Researcher: The target is a bacterial head-tail adaptor protein, with this sequence: MYYLRPGNLYKDFVIEPLMAEKSTTGRAATKYDTESRQLLRGVLSDASPEVIERFSQNAHPVTHQIVQRGKPKAKDGDRLILENRAYYVEGVDPLGNLGLYTLYYVQQREDTHNGN

The starting design is a 77-residue minibinder: DNKALETLLAFLESIIKNNPFRKEDAEFVKKALKESNPSSSEEIFKALKELNKKKHSSITLVALAMADDMIEEEEKQ

Here is the predicted structure of the unmutated complex.
């Protein structure tokens, strides 16, 4: 089974960084910077069985992996948006810190599909 | 003249050297590529897709992305 195609693997994700609620307001809420416009070119795939098992005990199980060329552009807690789907970053692996590729472990959530 | 394979094998070696957590996965992919000895970026991609069917792993996915990058770069020339 092939779900990846040569020469067309990369998609453009919009990075929406996790924002801490401003402490001066005193209100705790999870918010994302929806005006970011920063792009992450990534190859999206289902998470490998080893990755699913590693994250199986977490509050936020991993569903997918994303490969990015270069050093990390997103961090834990950020979300990546592709075609009204949201992928929440649960882990970042810079693969030996060589600056060549970064691997993200992400959870797709259905609640952002079509804006609901 | 098989620069694509040499480049990918060198990347896998650097993971093996610098990332103990991913060493075993990188060695698996490296061994499979040496056994199949693909002769082009397209043949590398094909071999990695077959490997991914056998064992879906994080390092195989990274290698596929790298092979795709090499194919795209070759098409620009």
């Amino acid at each position: 089974m092939y779900y990846l195609r040569p020469g067309n693997l990369y998609k453009d994700f919009v990075i929406e960084p996790l924002m801490a609620e401003k402490s001066t307001t005193g209100r705790a809420a999870t918010k994302y910077d929806t005006e970011s416009r920063q792009l992450l070119r990534g190859v999206l795939s289902d998470a490998s069985p080893e990755v699913i098992e590693r994250f199986s005990q977490n509050a936020h199980p991993v569903t997918h992996q994303i490969v990015q060329r270069g050093k990390p552009k997103a961090k834990d807690g950020d979300r990546l948006i592709l075609e009204n789907r949201a992928y929440y970053v649960e882990g970042v692996d810079p693969l030996g810190n060589l600056g060549l590729y970064t691997l993200y472990y992400v959870q797709q959530r259905e609640d952002t599909h079509n804006g609901n | 003249d098989n620069k694509a394979l040499e480049t990918l094998l060198a990347f896998l070696e650097s993971i093996i050297k610098n990332n103990p957590f991913r060493k075993e996965d990188a060695e698996f992919v490296k061994k499979a590529l040496k056994e199949s000895n693909p002769s082009s970026s397209e043949e590398i991609f094909k071999a990695l897709k077959e490997l991914n069917k056998k064992k879906h792993s994080s390092i195989t996915l990274v290698a596929l992305a790298m092979a795709d990058d090499m194919i795209e770069e070759e098409e620009k020339q």

Where do they meet?

Modeller: The site spans target strands bearing V43, S45, Q65, V67, D93, Y101 and Y105, a helix with E50 and R54, and loops with L9, Y10 and L95. The binder's fourth helix supplies much of the contact, helped by side chains from the other three. All structures and binding effects here come from calculation, not experiment.

Researcher: Binder F21, in the second helix, rests against target R54. What does F21Y do?

Modeller: Predicted affinity is essentially unchanged. The tyrosine makes no lasting target contact, while binder I71 picks up target P6. The added hydroxyl seems to offer nothing, and the starting sequence remains the working design.

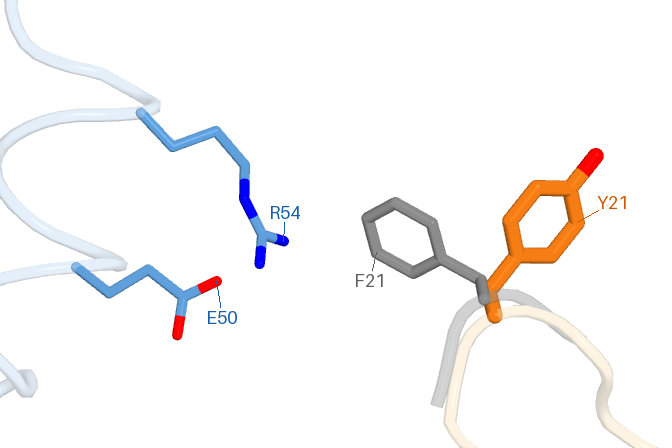
F21Y near target E50 and R54, with the old side chain gray, the new one orange and target residues blue. The close-ups each come from a single predicted structure, whose polar contacts are dashed; a bond that most other predictions lack is treated as absent in the text.

Researcher: Next door, binder R22 forms a salt bridge with target D93 and a hydrogen bond to Y105, and lies near R54. How does R22V fare?

Modeller: It comes out ahead in the prediction and becomes the working design. Valine only grazes target D93, L95 and Y105, but binder N19 now hydrogen-bonds to D93 and binder K55 pairs with target E50. Like-charge encounters disappear between position 22 and target R54, and between binder D25 and target E50. That relief may outweigh the lost salt bridge.

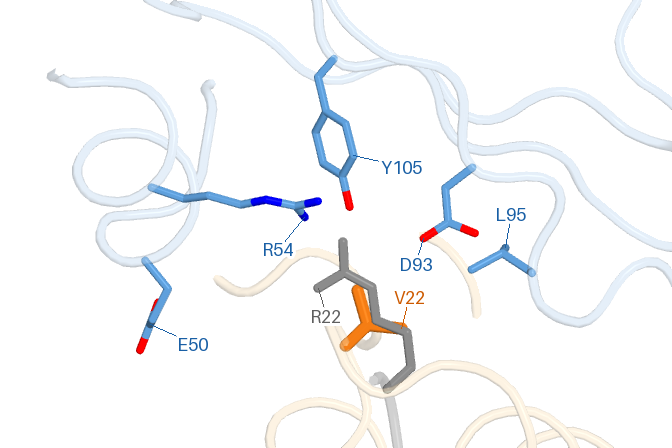
R22V with target E50, R54, D93, L95 and Y105.

Researcher: What about F11N/L61F? Binder F11, in the first helix, lies against target L98, L100 and Y101, and L61, in the fourth, against S45 and V67.

Modeller: This variant is disfavored by the calculation and is dropped. F61 spreads across more of the target, including V43, Q65 and V67, whereas N11 hardly reaches L100. Lost hydrophobic cover at 11 or too much bulk at 61 could be responsible; neither is tested alone.

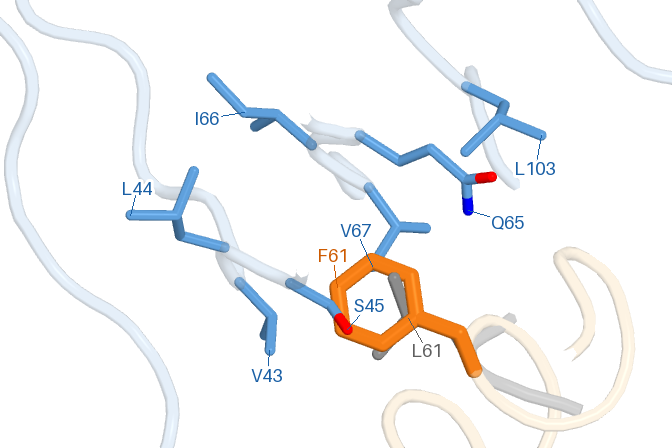
L61F among target V43, L44, S45, Q65, I66, V67 and L103.

Researcher: Binder I71, in the fourth helix, touches target P6. What happens with I71E?

Modeller: Predicted affinity falls sharply, so isoleucine stays. The glutamate finds no stable partner on the target. A carboxylate is a poor match for a proline ring, and it may also disturb the binder's own packing, since one lost contact seems little to explain so large a drop.

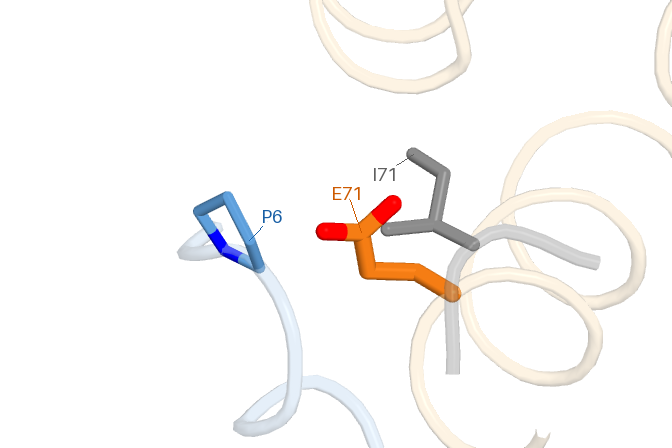
I71E beside target P6.

Researcher: Consider E42R/D68Y. Binder E42, in the third helix, has no regular target contact. D68, in the fourth, touches target P6 and L9 and hydrogen-bonds to the G7 backbone.

Modeller: The pair is predicted to improve binding, and both join the working design. Y68 lies against target P6, L9 and Y10, while R42 just brushes Y3 and L4. An aromatic ring plausibly suits this largely nonpolar patch better than a carboxylate, though the gain belongs to the substitutions jointly.

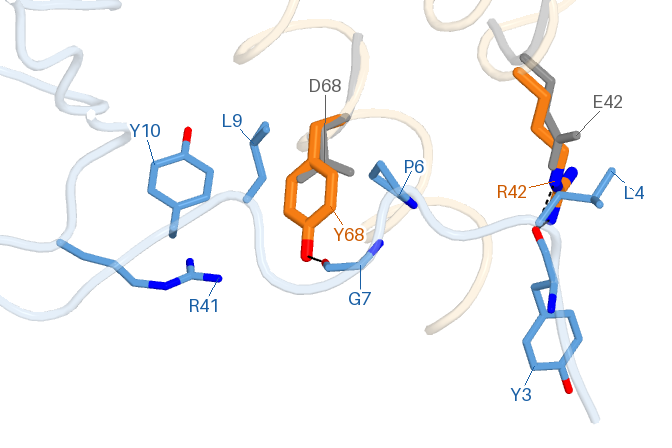
D68Y and E42R with target Y3, L4, P6, G7, L9, Y10 and R41.

Researcher: In the fourth helix, binder S58 hydrogen-bonds to target Q65, and E72 skims target R5. How does S58D/E72R compare?

Modeller: It comes out behind in the prediction and is set aside. D58 forms a salt bridge with target R54 and hydrogen bonds to Q65 and Y105, while R72 has no settled contact. The new bonds may not repay the cost of stripping water from a charge beside target L103, or arginine may be unwelcome near target R5.

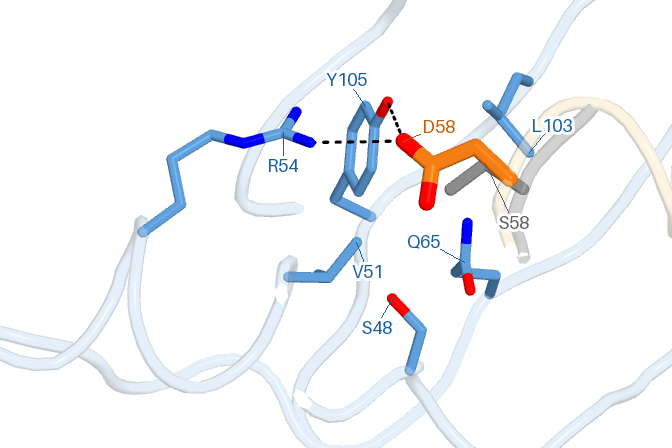
S58D amid target S48, V51, R54, Q65, L103 and Y105.

Researcher: And I15V/D69N? Binder I15, in the first helix, has no persistent target contact here. D69, in the fourth, hydrogen-bonds to target Y10 and Y101 and forms a salt bridge with target R69.

Modeller: Together they are predicted to impair binding, and neither is kept. N69 preserves the hydrogen bonds but loses the salt bridge, although binder E73 now pairs with target R69. V15 stays off the target. The missing charge at 69 is a reasonable suspect, but the smaller residue at 15 could contribute.

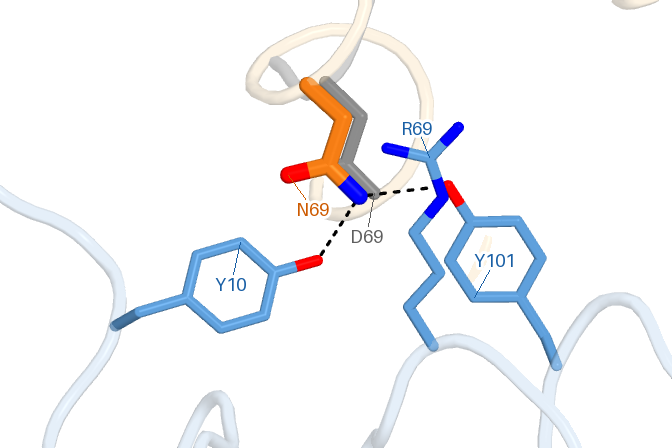
D69N with target Y10, R69 and Y101.

Researcher: What comes of V22H/S58A? Binder V22 makes glancing contact with target D93, L95 and Y105, and S58 has its hydrogen bond to Q65.

Modeller: Predicted affinity rises, and this becomes the working design. H22 hydrogen-bonds to target D93 and Y105. A58 sits against target L103, and its backbone hydrogen-bonds to S48 and E50. Binder I15 also reaches target L95, while F11 loses L98 and Y101. Histidine probably recovers arginine's partners without a full positive charge near R54, and alanine may allow a closer fit, but their shares cannot be separated.

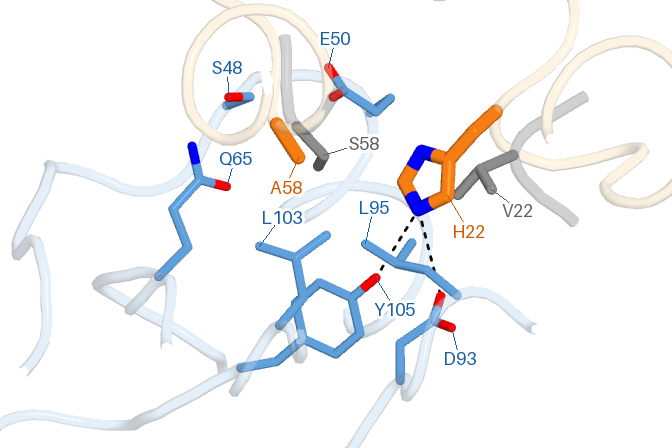
S58A and V22H with target S48, E50, Q65, D93, L95, L103 and Y105.

Researcher: Binder E75, near the end of the fourth helix, has no consistent hold on the target. What does E75I change?

Modeller: The prediction stays level, and the substitution is not adopted. Isoleucine does lean on target R5, but a contact this peripheral apparently adds little.

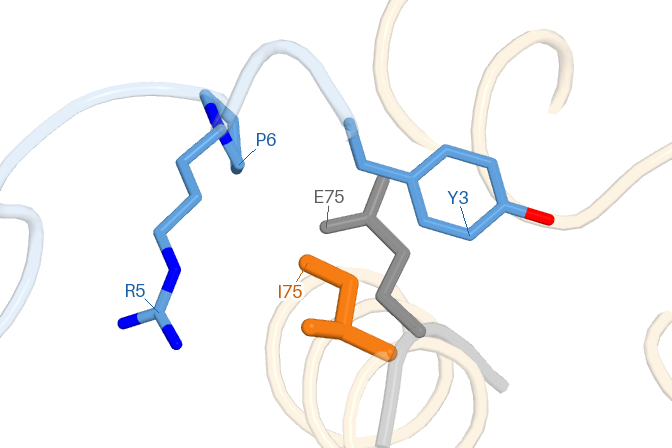
E75I near target Y3, R5 and P6.

Researcher: Binder K46 and K49, in the third helix, both lack steady target contacts. How about K46E/K49L?

Modeller: The calculation shows no real preference, so both lysines stay. Neither replacement engages the target, which probably explains why the shift in charge matters so little.

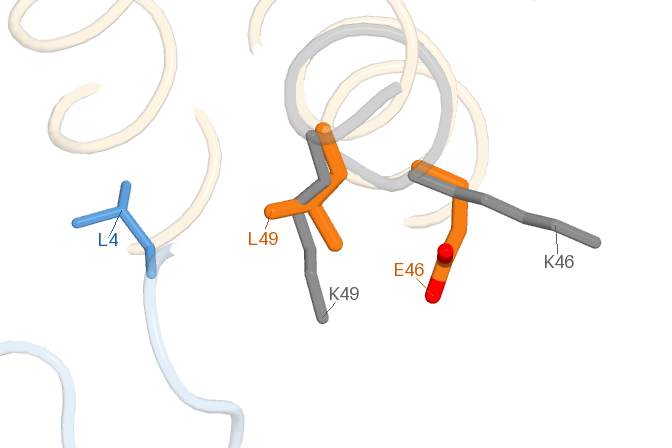
K49L and K46E with target L4.

Researcher: And K49L alone, replacing just that uninvolved lysine?

Modeller: Predicted affinity again holds steady, and the working design stands. Leucine stays clear of the target. With the previous variant, this suggests that neither substitution was masking a benefit from the other.

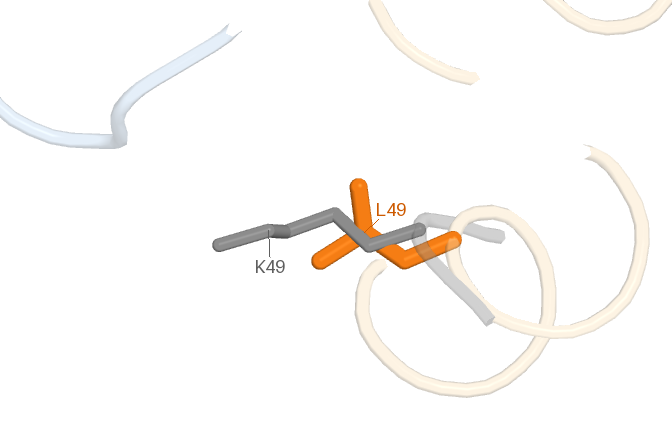
K49L, with no target residue close enough to be drawn.

Researcher: Binder I15 now rests on target L95. What is the effect of I15K?

Modeller: It is strongly disfavored by the calculation and is discarded. Lysine still touches L95 and hydrogen-bonds to its backbone, but binder H22 loses its bond to target Y105, and binder A58 loses its backbone bonds to S48 and E50. A charge in this hydrophobic spot seems to unsettle the fit well beyond the substitution itself.

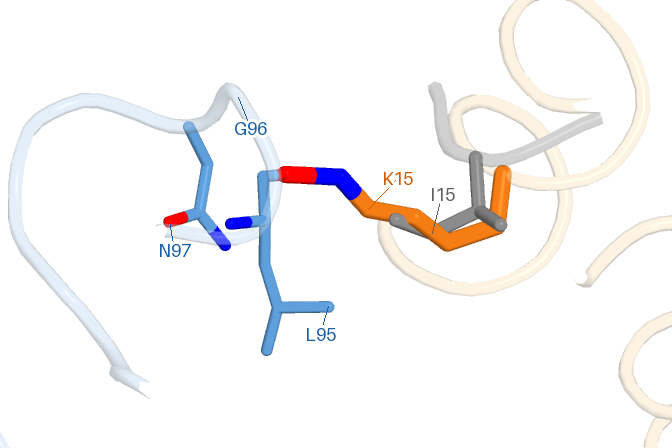
I15K beside target L95, G96 and N97.

Researcher: What of E6K/N52F? Binder E6 is in the first helix and N52 in the third, neither in regular contact with the target.

Modeller: The variant comes out about even in the prediction and is not retained. K6 finds no partner, and F52 only brushes target S45. The ring presumably buries too little surface to matter.

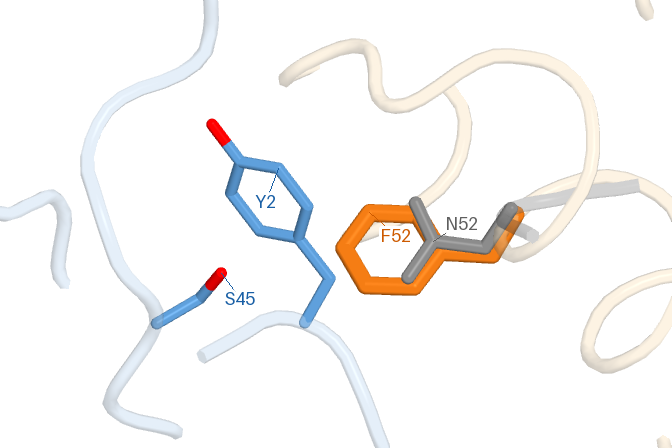
N52F near target Y2 and S45.

Researcher: Binder N19, in the loop after the first helix, now barely reaches target D93 and L95. M70, in the fourth helix, has no stable target contact. How does N19V/M70L do?

Modeller: Predicted binding is much the same, so neither goes forward. V19 settles against target L95, while L70 stays out of the interface. Binder A58 loses its backbone bond to target S48, which might offset a small gain.

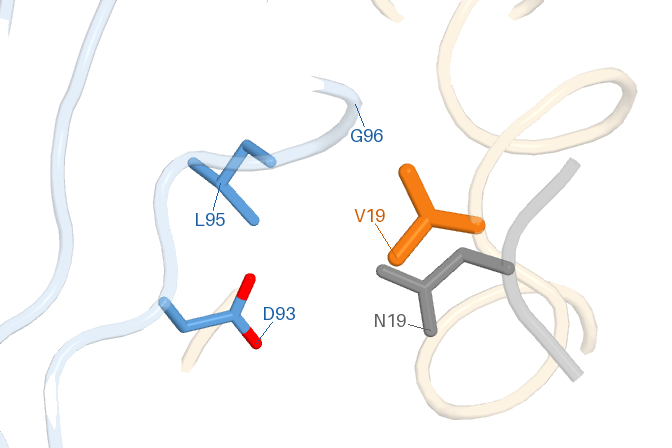
N19V, from the paired variant, with target D93, L95 and G96.

Researcher: What if N19V is made alone, at that same light contact with D93 and L95?

Modeller: The calculation again sees little difference, and asparagine stays. Valine meets target L95, this time with the A58 bond intact, so that loss is unlikely to have hidden a benefit. Binder I15 and V62 already cover L95, perhaps leaving little to gain.

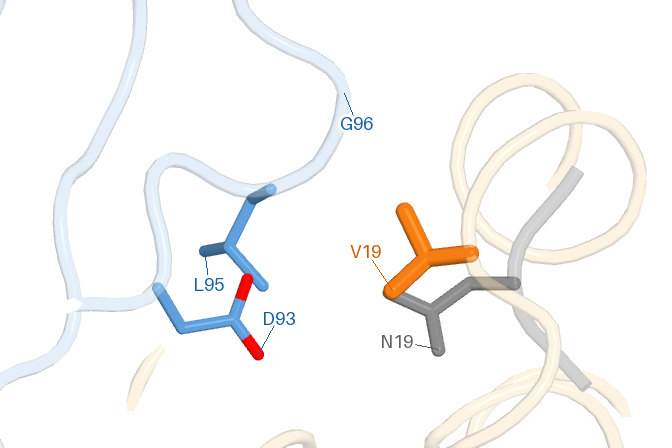
N19V alone with target D93, L95 and G96.

Researcher: How does N52F/M70L behave, given that neither original binder residue holds on to the target?

Modeller: Predicted affinity scarcely moves, and the working design is unchanged. F52 again skims target S45, and L70 makes no lasting contact. Both substitutions appear tolerated, as in their earlier pairings.

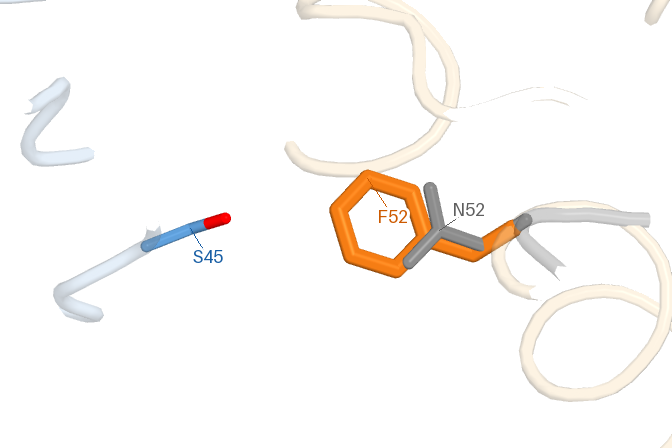
N52F beside target S45.

Researcher: Binder S41, in the third helix, has no steady target contact, and L64, in the fourth, lightly touches target L9. What does S41P/L64I give?

Modeller: It is roughly a tie in the prediction, and is not carried forward. I64 packs more definitely against L9, P41 remains uninvolved, and binder E73 loses its salt bridge with target R69. These small changes may cancel, or each may count for little.

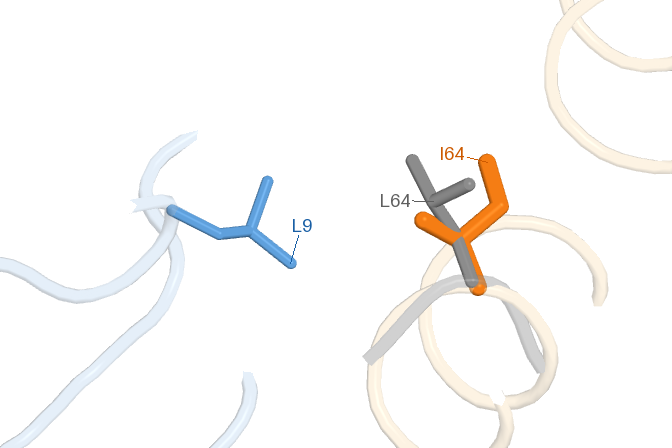
L64I next to target L9.

Researcher: Binder T7, in the first helix, makes no sustained target contact. What about T7E?

Modeller: Predicted affinity is about the same, so threonine remains. The glutamate also has no partner on the target, which likely makes its charge unimportant.

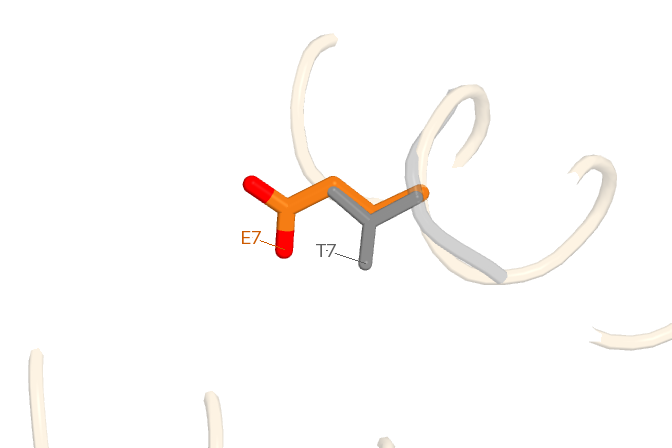
T7E, with no target residue near enough to be drawn.

Researcher: Which design is best overall?

Modeller: The one carrying R22H/E42R/S58A/D68Y, with position 22 reached by way of valine. It comes out far ahead of the start in the prediction, and its interface is modelled with confidence.

Its sequence is: DNKALETLLAFLESIIKNNPFHKEDAEFVKKALKESNPSSSREIFKALKELNKKKHSAITLVALAMAYDMIEEEEKQ

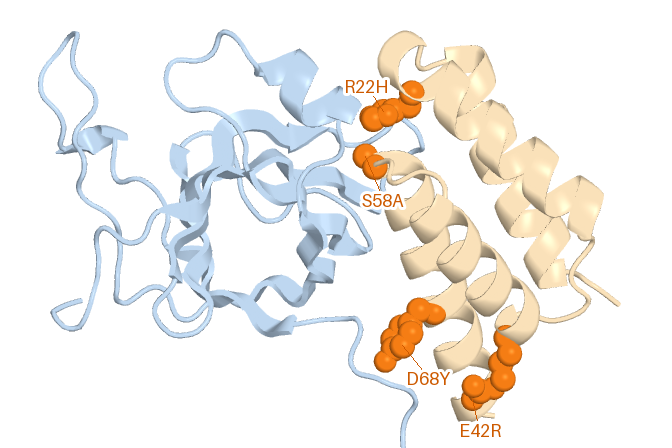
The final complex, with the target pale blue, the binder pale orange and side chains that differ from the start as orange spheres.

Researcher: So what does this target want from a binder?

Modeller: The predictions favor a nonpolar face on the fourth helix, with binder L61, V62, A65 and M66 covering the area around target V67 and Y101, and F11 and I15 extending the cover to target L100 and L95. They favor an acidic binder residue at 69, bonding to target Y10 and Y101 beside R69, and a hydrogen-bonding residue without a full charge at 22, facing target D93 and Y105. A small side chain at 58 against target L103 and an aromatic one at 68 against L9 and Y10 complete the pattern. The preferences at 11, 58, 61, 68 and 69, and for histidine at 22, rest on paired substitutions, and binder 62, 65 and 66 are never varied.

The clearest things to avoid are lysine at binder 15 and glutamate at 71, where the predictions strongly prefer isoleucine, followed by arginine at 22 near target R54. Extra hydrophobic contact at the rim brings no predicted gain, and a new salt bridge or hydrogen bond seems worthwhile only when its surroundings suit it.